Engineer: The target is a cupin type-2 domain-containing protein from Thermanaerothrix, with this sequence: MMDKPYILFENLTSLTPTVPANSILSRTLLQHPRLKVTLFAFGAGQELSEHTASMPAVIHILEGECDLRLGKDVYTLRDGAWVFMEAHTPHALLAHTDLRMLLLMLPE

The starting design is an 85-residue minibinder: ETLLQEILRAAKKEFLYLKEQGEAEYAWFLEISEDLTVLIFYPDDDDDDDPDVFFIVSKRIAEELGMTPEELKEYFEENFEDLLQ

Predicted complex (target, then binder):
Amino acid sequence: MMDKPYILFENLTSLTPTVPANSILSRTLLQHPRLKVTLFAFGAGQELSEHTASMPAVIHILEGECDLRLGKDVYTLRDGAWVFMEAHTPHALLAHTDLRMLLLMLPE
Amino acid sequence: ETLLQEILRAAKKEFLYLKEQGEAEYAWFLEISEDLTVLIFYPDDDDDDDPDVFFIVSKRIAEELGMTPEELKEYFEENFEDLLQ
Repeated sequence: MMDKPYILFENLTSLTPTVPANSILSRTLLQHPRLKVTLFAFGAGQELSEHTASMPAVIHILEGECDLRLGKDVYTLRDGAWVFMEAHTPHALLAHTDLRMLLLMLPE
Repeated sequence: ETLLQEILRAAKKEFLYLKEQGEAEYAWFLEISEDLTVLIFYPDDDDDDDPDVFFIVSKRIAEELGMTPEELKEYFEENFEDLLQ
């Protein structure tokens, strides 16, 4: 149980001060019954293959450039992009640069 | 520096940073699937609510290295030992 009724992250990108070359770092920042928050750092060229999630999710691009496939559509996204996906939406990501991304999953 | 050395250096750098922040103390080396090799960094062995940290090497990268997931796991285990003491 948390000591306070909230969790505060004053600066998300500072939680991954570097981006690992040729690899991906994933930090789970919160595992709450109603919200899972994960912060990703992709080395340039790294990818996550097409898959679906069983719950709705938000992808928020904090820094960098990527291609994001959403179903049949492909978008090139940069800092500030924000995407809500219903459960079971096929998606895939290819980082073109070092990339920092926030994933929010909304269980149930 | 070889690709393998580069990846090891990146993994050690992330672990040491998190250790300095009090967010990593242990590393566990897993082959999760034929597609991914993953290191899991733990802040403490007696706190169930702590965030999980994953350092991920894809199958494509493992293939470029010419290593099986098991070989890569063993490489990390051998080369991380000095940080875990």

Where does it sit on the target?

Analyst: It lies along the target's Ser14 to Thr28, mostly a loop and a strand, and beside a second segment, Gly45 to Ser49. The binder's first helix follows the loop, while its third strand pairs with the target strand through backbone hydrogen bonds. All structures and binding effects here are computed predictions, not laboratory measurements.

Engineer: What does Glu23Met + Phe54Tyr + Ile56Val do? The binder's Glu23, in a loop, forms a salt bridge with target Arg27, while Phe54 and Ile56, in the third strand, pair with and rest against target Ser26 and Ile24.

Analyst: The modelled interaction gets much weaker, and the binder has no reliable placement. Methionine cannot keep the salt bridge and valine offers less packing surface, but no single replacement can be blamed.

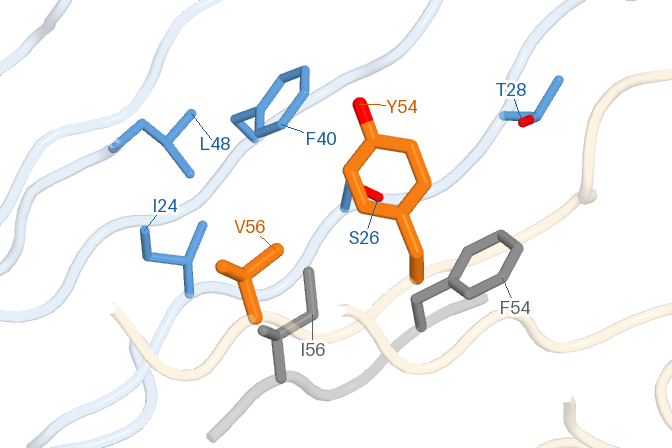
Phe54Tyr + Ile56Val near target Ile24, Ser26 and Thr28, with old side chains gray, new ones orange and target residues blue. Only one of the repeated predictions is pictured each time, with dashes for its possible hydrogen bonds; a bond that most other predictions lack is treated as absent in the text.

Engineer: How about Pro51Leu? This binder loop proline only grazes target Thr28.

Analyst: Predicted binding falls sharply, leaving the pose uncertain. So faint a contact hardly explains that; proline's rigidity may shape the approach to the pairing strand.

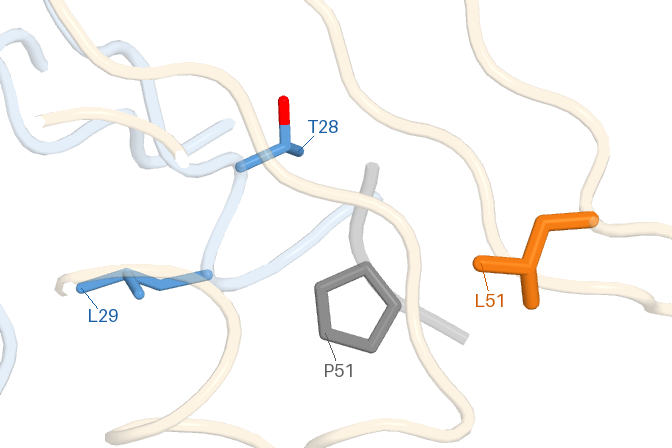
Pro51Leu overlaid on the earlier pose, beside target Thr28 and Leu29.

Engineer: And Phe54Glu, replacing the ring that lies against target Ser26?

Analyst: The modelled interaction is far weaker, with no dependable arrangement of the chains. In this background, a flexible, charged side chain apparently cannot make up for the ring's packing.

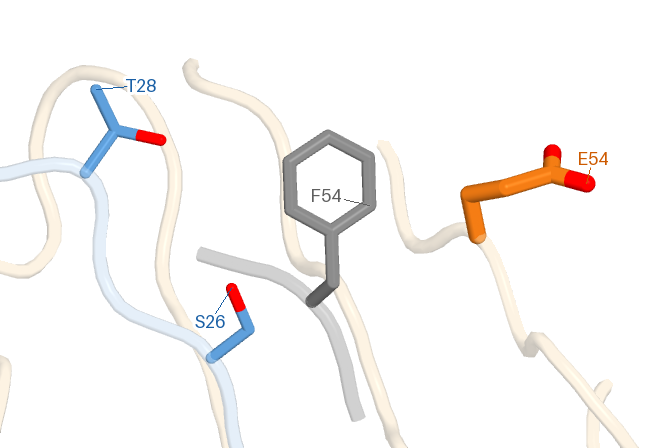
Phe54Glu superimposed on the earlier pose, near target Ser26 and Thr28.

Engineer: Glu6, in the binder's first helix, hydrogen-bonds to target Asn22. What happens with Glu6Asn?

Analyst: Predicted binding is essentially unchanged. Asparagine also hydrogen-bonds to Asn22, suggesting that this contact needs no negative charge. The starting design remains the best design so far.

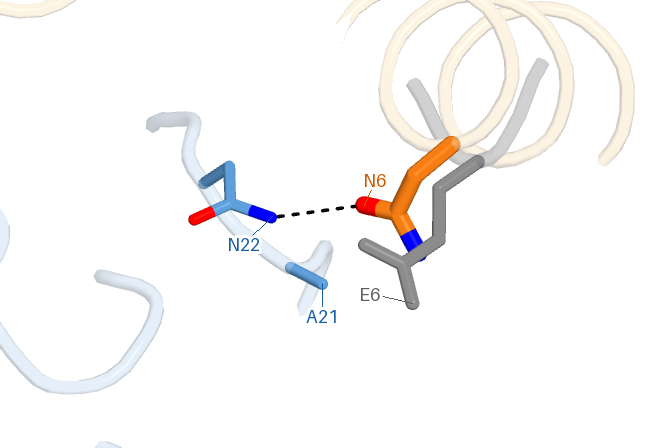
Glu6Asn beside target Ala21 and Asn22.

Engineer: Consider Leu3His + Leu18Val + Ile61Tyr. In the first helix, Leu3 rests on target Asn22 and Leu18 brushes target Arg27. Ile61, in the second helix, lightly touches target Asn22 and Gln46.

Analyst: This design has a much weaker modelled interaction and no trustworthy pose. Reshaping three hydrophobic side chains could disturb the interface or the binder's own packing, and their effects cannot be separated.

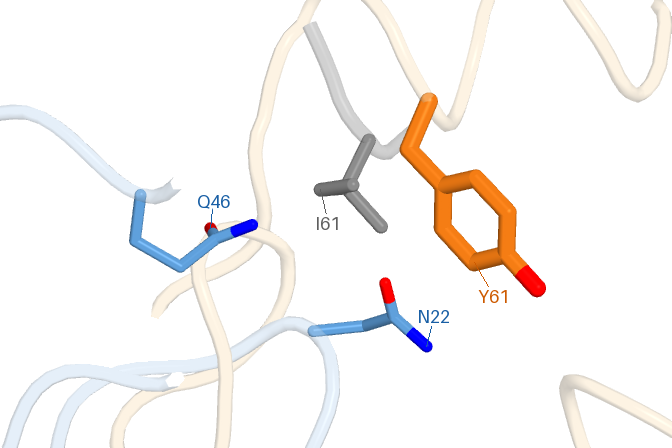
Ile61Tyr laid onto the earlier pose, near target Asn22 and Gln46.

Engineer: What about Phe55Leu? From the third strand, Phe55 nestles against target Pro20, Ser23 and Leu25.

Analyst: The modelled interaction weakens greatly, and the binder's position becomes unclear. Leucine is still hydrophobic, but probably cannot span the target's loop and strand as the flat ring does.

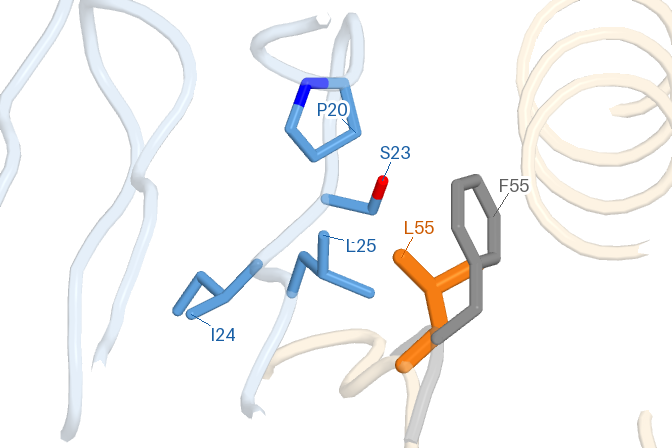
Phe55Leu with target Pro20, Ser23, Ile24 and Leu25.

Engineer: Take Ile7Val + Leu36Tyr + Phe54Glu. Ile7, in the first helix, lies against target Asn22. Leu36, in the second strand, has no steady target contact, and Phe54 pairs with and covers target Ser26.

Analyst: The modelled interaction gets stronger, and all three replacements carry forward in the best design so far. Tyr36 now packs against target Leu48, while Val7 only skims Asn22. Glu54 keeps the backbone pairing and adds another hydrogen bond to Ser26. Since Phe54Glu alone does badly, its effect evidently depends on its company, perhaps on the added packing holding the strand in place.

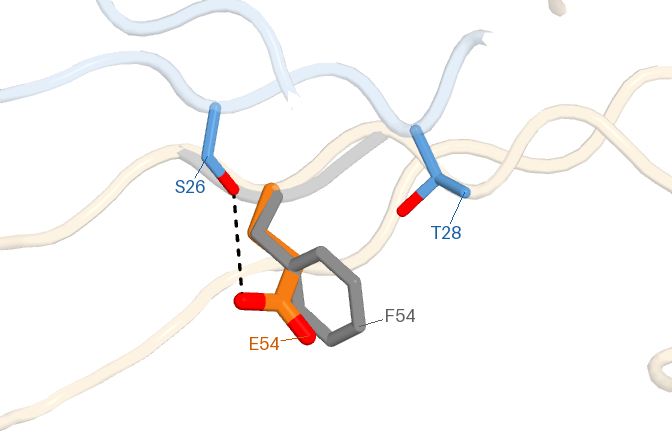
Phe54Glu beside target Ser26 and Thr28.

Engineer: From that design, what does Tyr36Leu do? It takes the ring off target Leu48 and restores the original residue.

Analyst: Predicted binding drops steeply, with no reliable pose. This isolates Tyr36 as necessary alongside Val7 and Glu54, probably because it reaches a hydrophobic patch that the shorter leucine misses.

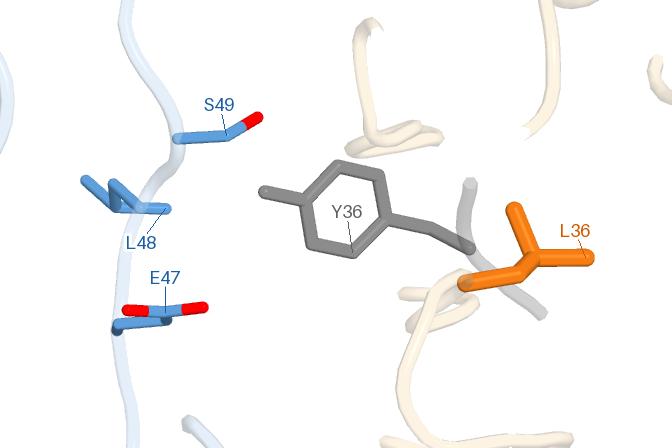
Tyr36Leu near target Glu47, Leu48 and Ser49.

Engineer: And Phe55Thr, at the ring touching target Pro20, Ser23 and Leu25?

Analyst: The modelled interaction becomes far weaker, and no placement is convincing. Threonine suits strands, but like leucine it presumably leaves too much of this largely nonpolar patch uncovered.

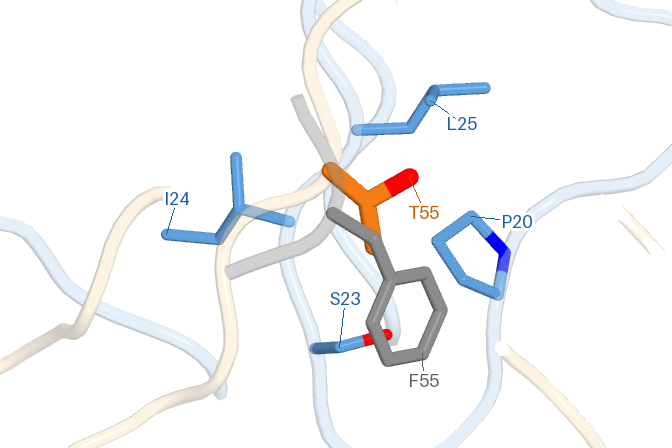
Phe55Thr facing target Pro20, Ser23, Ile24 and Leu25.

Engineer: How does Glu6Tyr + Asp52Gln + Phe55Trp fare? Glu6 now touches target Ala21 as well as bonding to Asn22. Asp52, in the third strand, pairs with the backbone of target Thr28, and Phe55 covers that same patch.

Analyst: It gives a much weaker modelled interaction, without a clear pose. Tryptophan may be too bulky for the patch, though either accompanying replacement could be responsible.

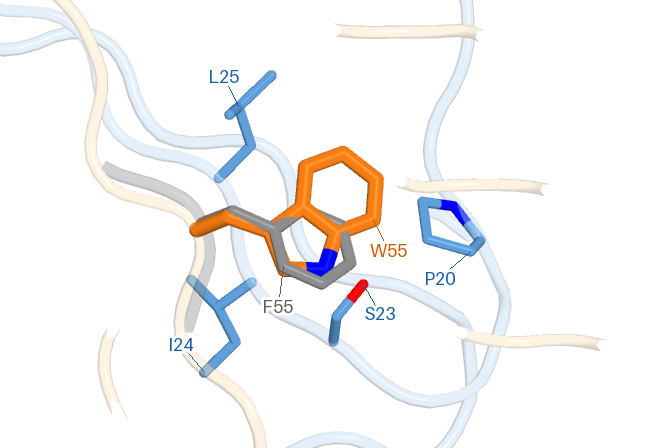
Phe55Trp among target Pro20, Ser23, Ile24 and Leu25.

Engineer: Arg60, in the binder's second helix, hydrogen-bonds to the backbone of target Gly45. What follows from Arg60Lys?

Analyst: The modelled interaction stays about level. Lysine loses that bond and only brushes target Glu47, so the bond seems dispensable, at least while a positive charge remains. The best design so far keeps Arg60.

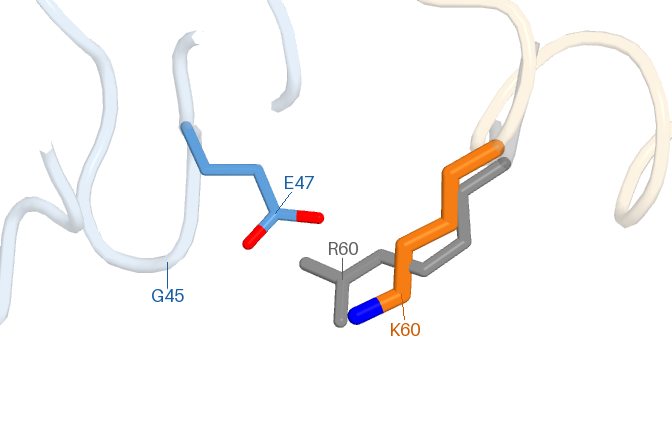
Arg60Lys near target Gly45 and Glu47.

Engineer: What about Asp52Ala, where the binder pairs backbone to backbone with target Thr28?

Analyst: Predicted binding is much weaker. The backbone bond survives, but binder Glu6 loses its packing against target Ala21, and binder Lys13 against target Thr18. The local contact doesn't explain this; aspartate may help organize the nearby binder loop and so influence how the helix sits.

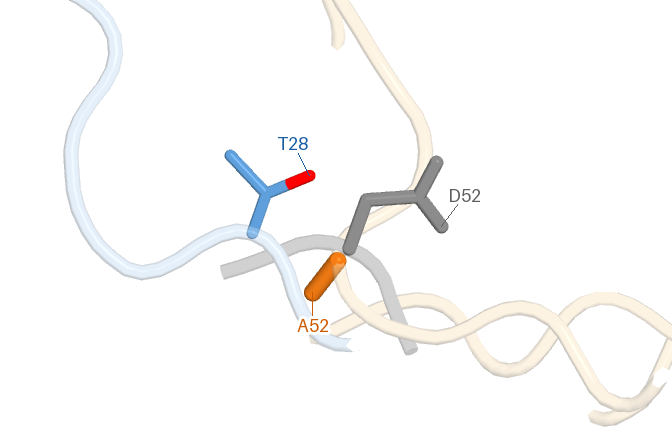
Asp52Ala beside target Thr28.

Engineer: Its neighbour Val53 lies against target Leu25 and Arg27. What does Val53Gln do?

Analyst: It weakens the modelled interaction greatly. Glutamine still touches Arg27 and gains a hydrogen bond to it, but both this position and binder Phe55 lose their packing with Leu25. The polar bond apparently cannot repay the loss of that hydrophobic cluster.

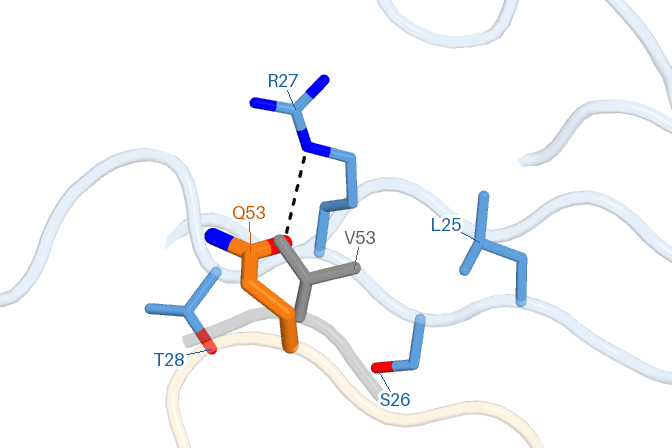
Val53Gln along target Leu25, Ser26, Arg27 and Thr28.

Engineer: Consider Tyr17Phe + Glu23Gln + Tyr36Trp. Tyr17, in the first helix, rests on target Pro17, Glu23 forms the salt bridge with target Arg27, and Tyr36 meets target Leu48.

Analyst: The modelled interaction gets far weaker, and the docking is uncertain. These similar-looking residues remove two hydroxyls and a charge while enlarging a ring. Any of that might matter, so the salt bridge's own value stays unresolved.

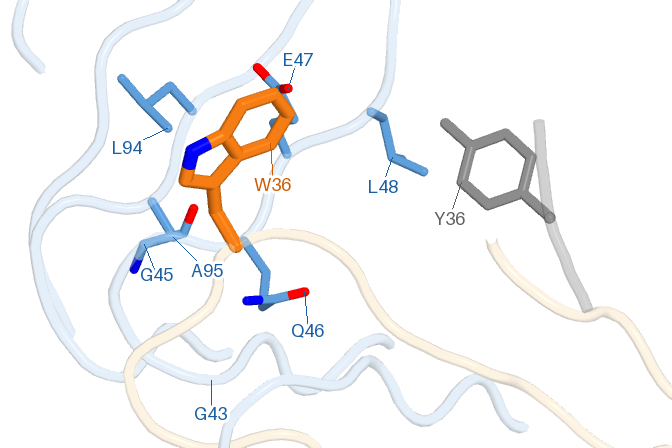
Tyr36Trp overlaid on the earlier pose, near target Gln46, Glu47, Leu48 and Leu94.

Engineer: And Leu3Phe, at the first-helix leucine lying against target Asn22?

Analyst: Predicted binding falls a long way, with no dependable pose. A broader, rigid ring may fit poorly where the helix meets the target loop.

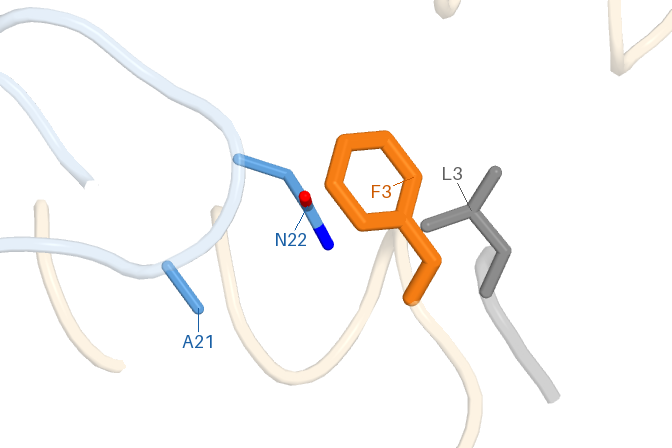
Leu3Phe next to target Ala21 and Asn22.

Engineer: In the same helix, what about Glu6Asp + Val7Thr + Ala10Pro? Glu6 contacts target Ala21 and Asn22, Val7 grazes Asn22, and Ala10 sits against target Pro20.

Analyst: The modelled interaction is much weaker, and the binder cannot be placed with confidence. Proline is a plausible cause because it interrupts a helix's backbone hydrogen bonding, but this design doesn't isolate it.

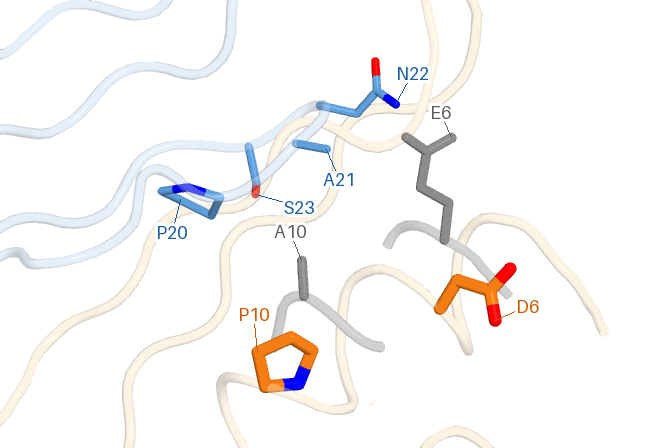
Glu6Asp + Ala10Pro laid onto the earlier pose, along target Pro20 to Ser23.

Engineer: Ser58, in the binder's third strand, lightly touches target Gln46. How does Ser58Asn do?

Analyst: Predicted binding weakens sharply, leaving no clear pose. The faint original contact offers little explanation, though the longer amide may suit the space or the strand poorly.

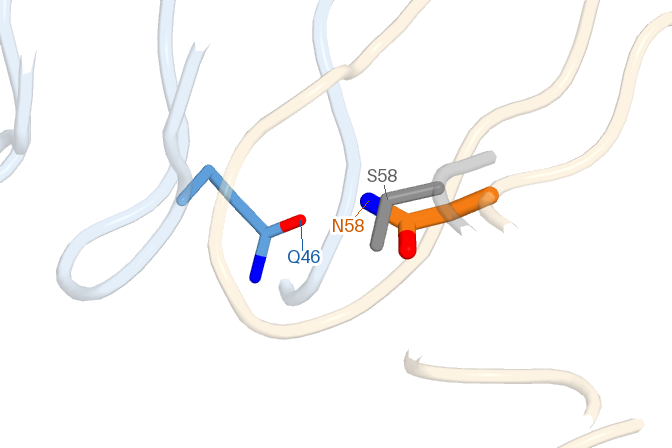
Ser58Asn superimposed on the earlier pose, beside target Gln46.

Engineer: What happens with Glu14Met? From the first helix, Glu14 hydrogen-bonds to target Thr18 and leans on target Leu25.

Analyst: The modelled interaction gets weaker. Methionine keeps the Leu25 contact but loses the hydrogen bond. Binder Pro51 gains packing against target Thr28, while binder Lys13 and Phe55 lose theirs with Thr18 and Leu25, respectively. Glutamate probably does two jobs, packing with its stem and anchoring the helix with its tip.

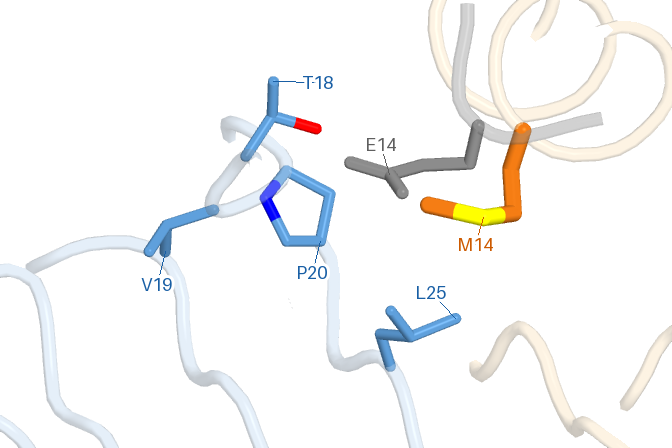
Glu14Met near target Thr18, Val19, Pro20 and Leu25.

Engineer: And Ser58Thr, at the serine that brushes target Gln46?

Analyst: The modelled interaction gets stronger, making this the best design so far. Thr58 only lightly touches target Ile24, Gln46 and Glu47. Binder Ile61 now packs against Gln46, while binder Ala10 and Lys13 lose their packing with target Pro20 and Thr18. Unlike asparagine, threonine keeps the hydroxyl and adds a strand-favoring branch, which may settle this end of the interface.

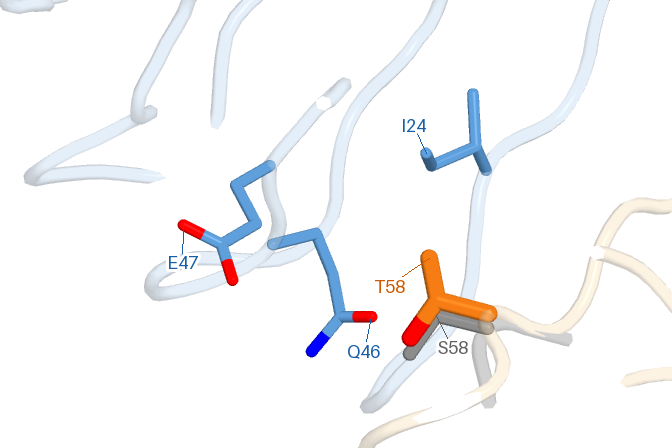
Ser58Thr with target Ile24, Gln46 and Glu47.

Engineer: Which design is best overall?

Analyst: The one carrying Ile7Val + Leu36Tyr + Phe54Glu + Ser58Thr. Its modelled interaction is far stronger than the starting design's, and its interface is confidently predicted. Its sequence is: ETLLQEVLRAAKKEFLYLKEQGEAEYAWFLEISEDYTVLIFYPDDDDDDDPDVEFIVTKRIAEELGMTPEELKEYFEENFEDLLQ

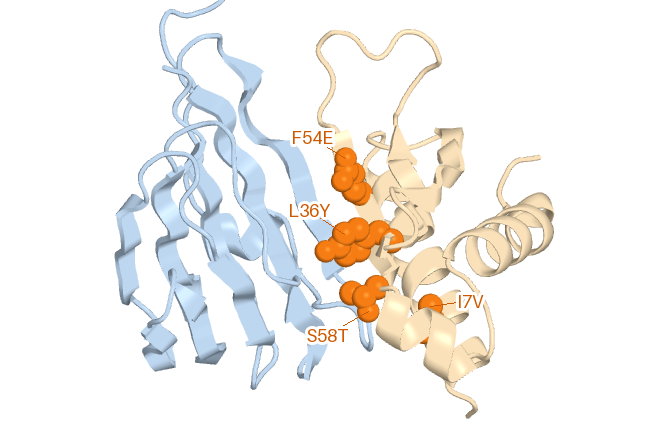
The whole final complex, with the target pale blue, the binder pale orange and side chains that differ from the start as orange spheres.

Engineer: So what does this target want from a binder?

Analyst: The predictions favor a strand whose positions 52, 54 and 56 pair with the backbone of target Thr28, Ser26 and Ile24. Side chains matter along it too: hydrophobic Val53 and aromatic Phe55 around target Leu25, aspartate over alanine at 52, and compact threonine at 58, with proline leading in at 51. From the second strand, Tyr36 reaches target Leu48, and glutamate at 54 fares well only with that tyrosine present.

On the first helix, they favor leucine at 3 and a hydrogen-bonding residue at 6, both facing target Asn22, and glutamate at 14 linking target Thr18 and Leu25. The best design also has Tyr17 on target Pro17, Glu23 paired with target Arg27 and Ile61 on target Gln46, though none is tested alone. Its Arg60 bonds to target Gly45 and forms a salt bridge with target Glu47, but lysine does about as well in the earlier background.

The predictions argue against shrinking the rings at binder positions 36 and 55, putting a ring at 3 or asparagine at 58, removing the polar tip at 14, and trading hydrophobic packing at 53 for a hydrogen bond.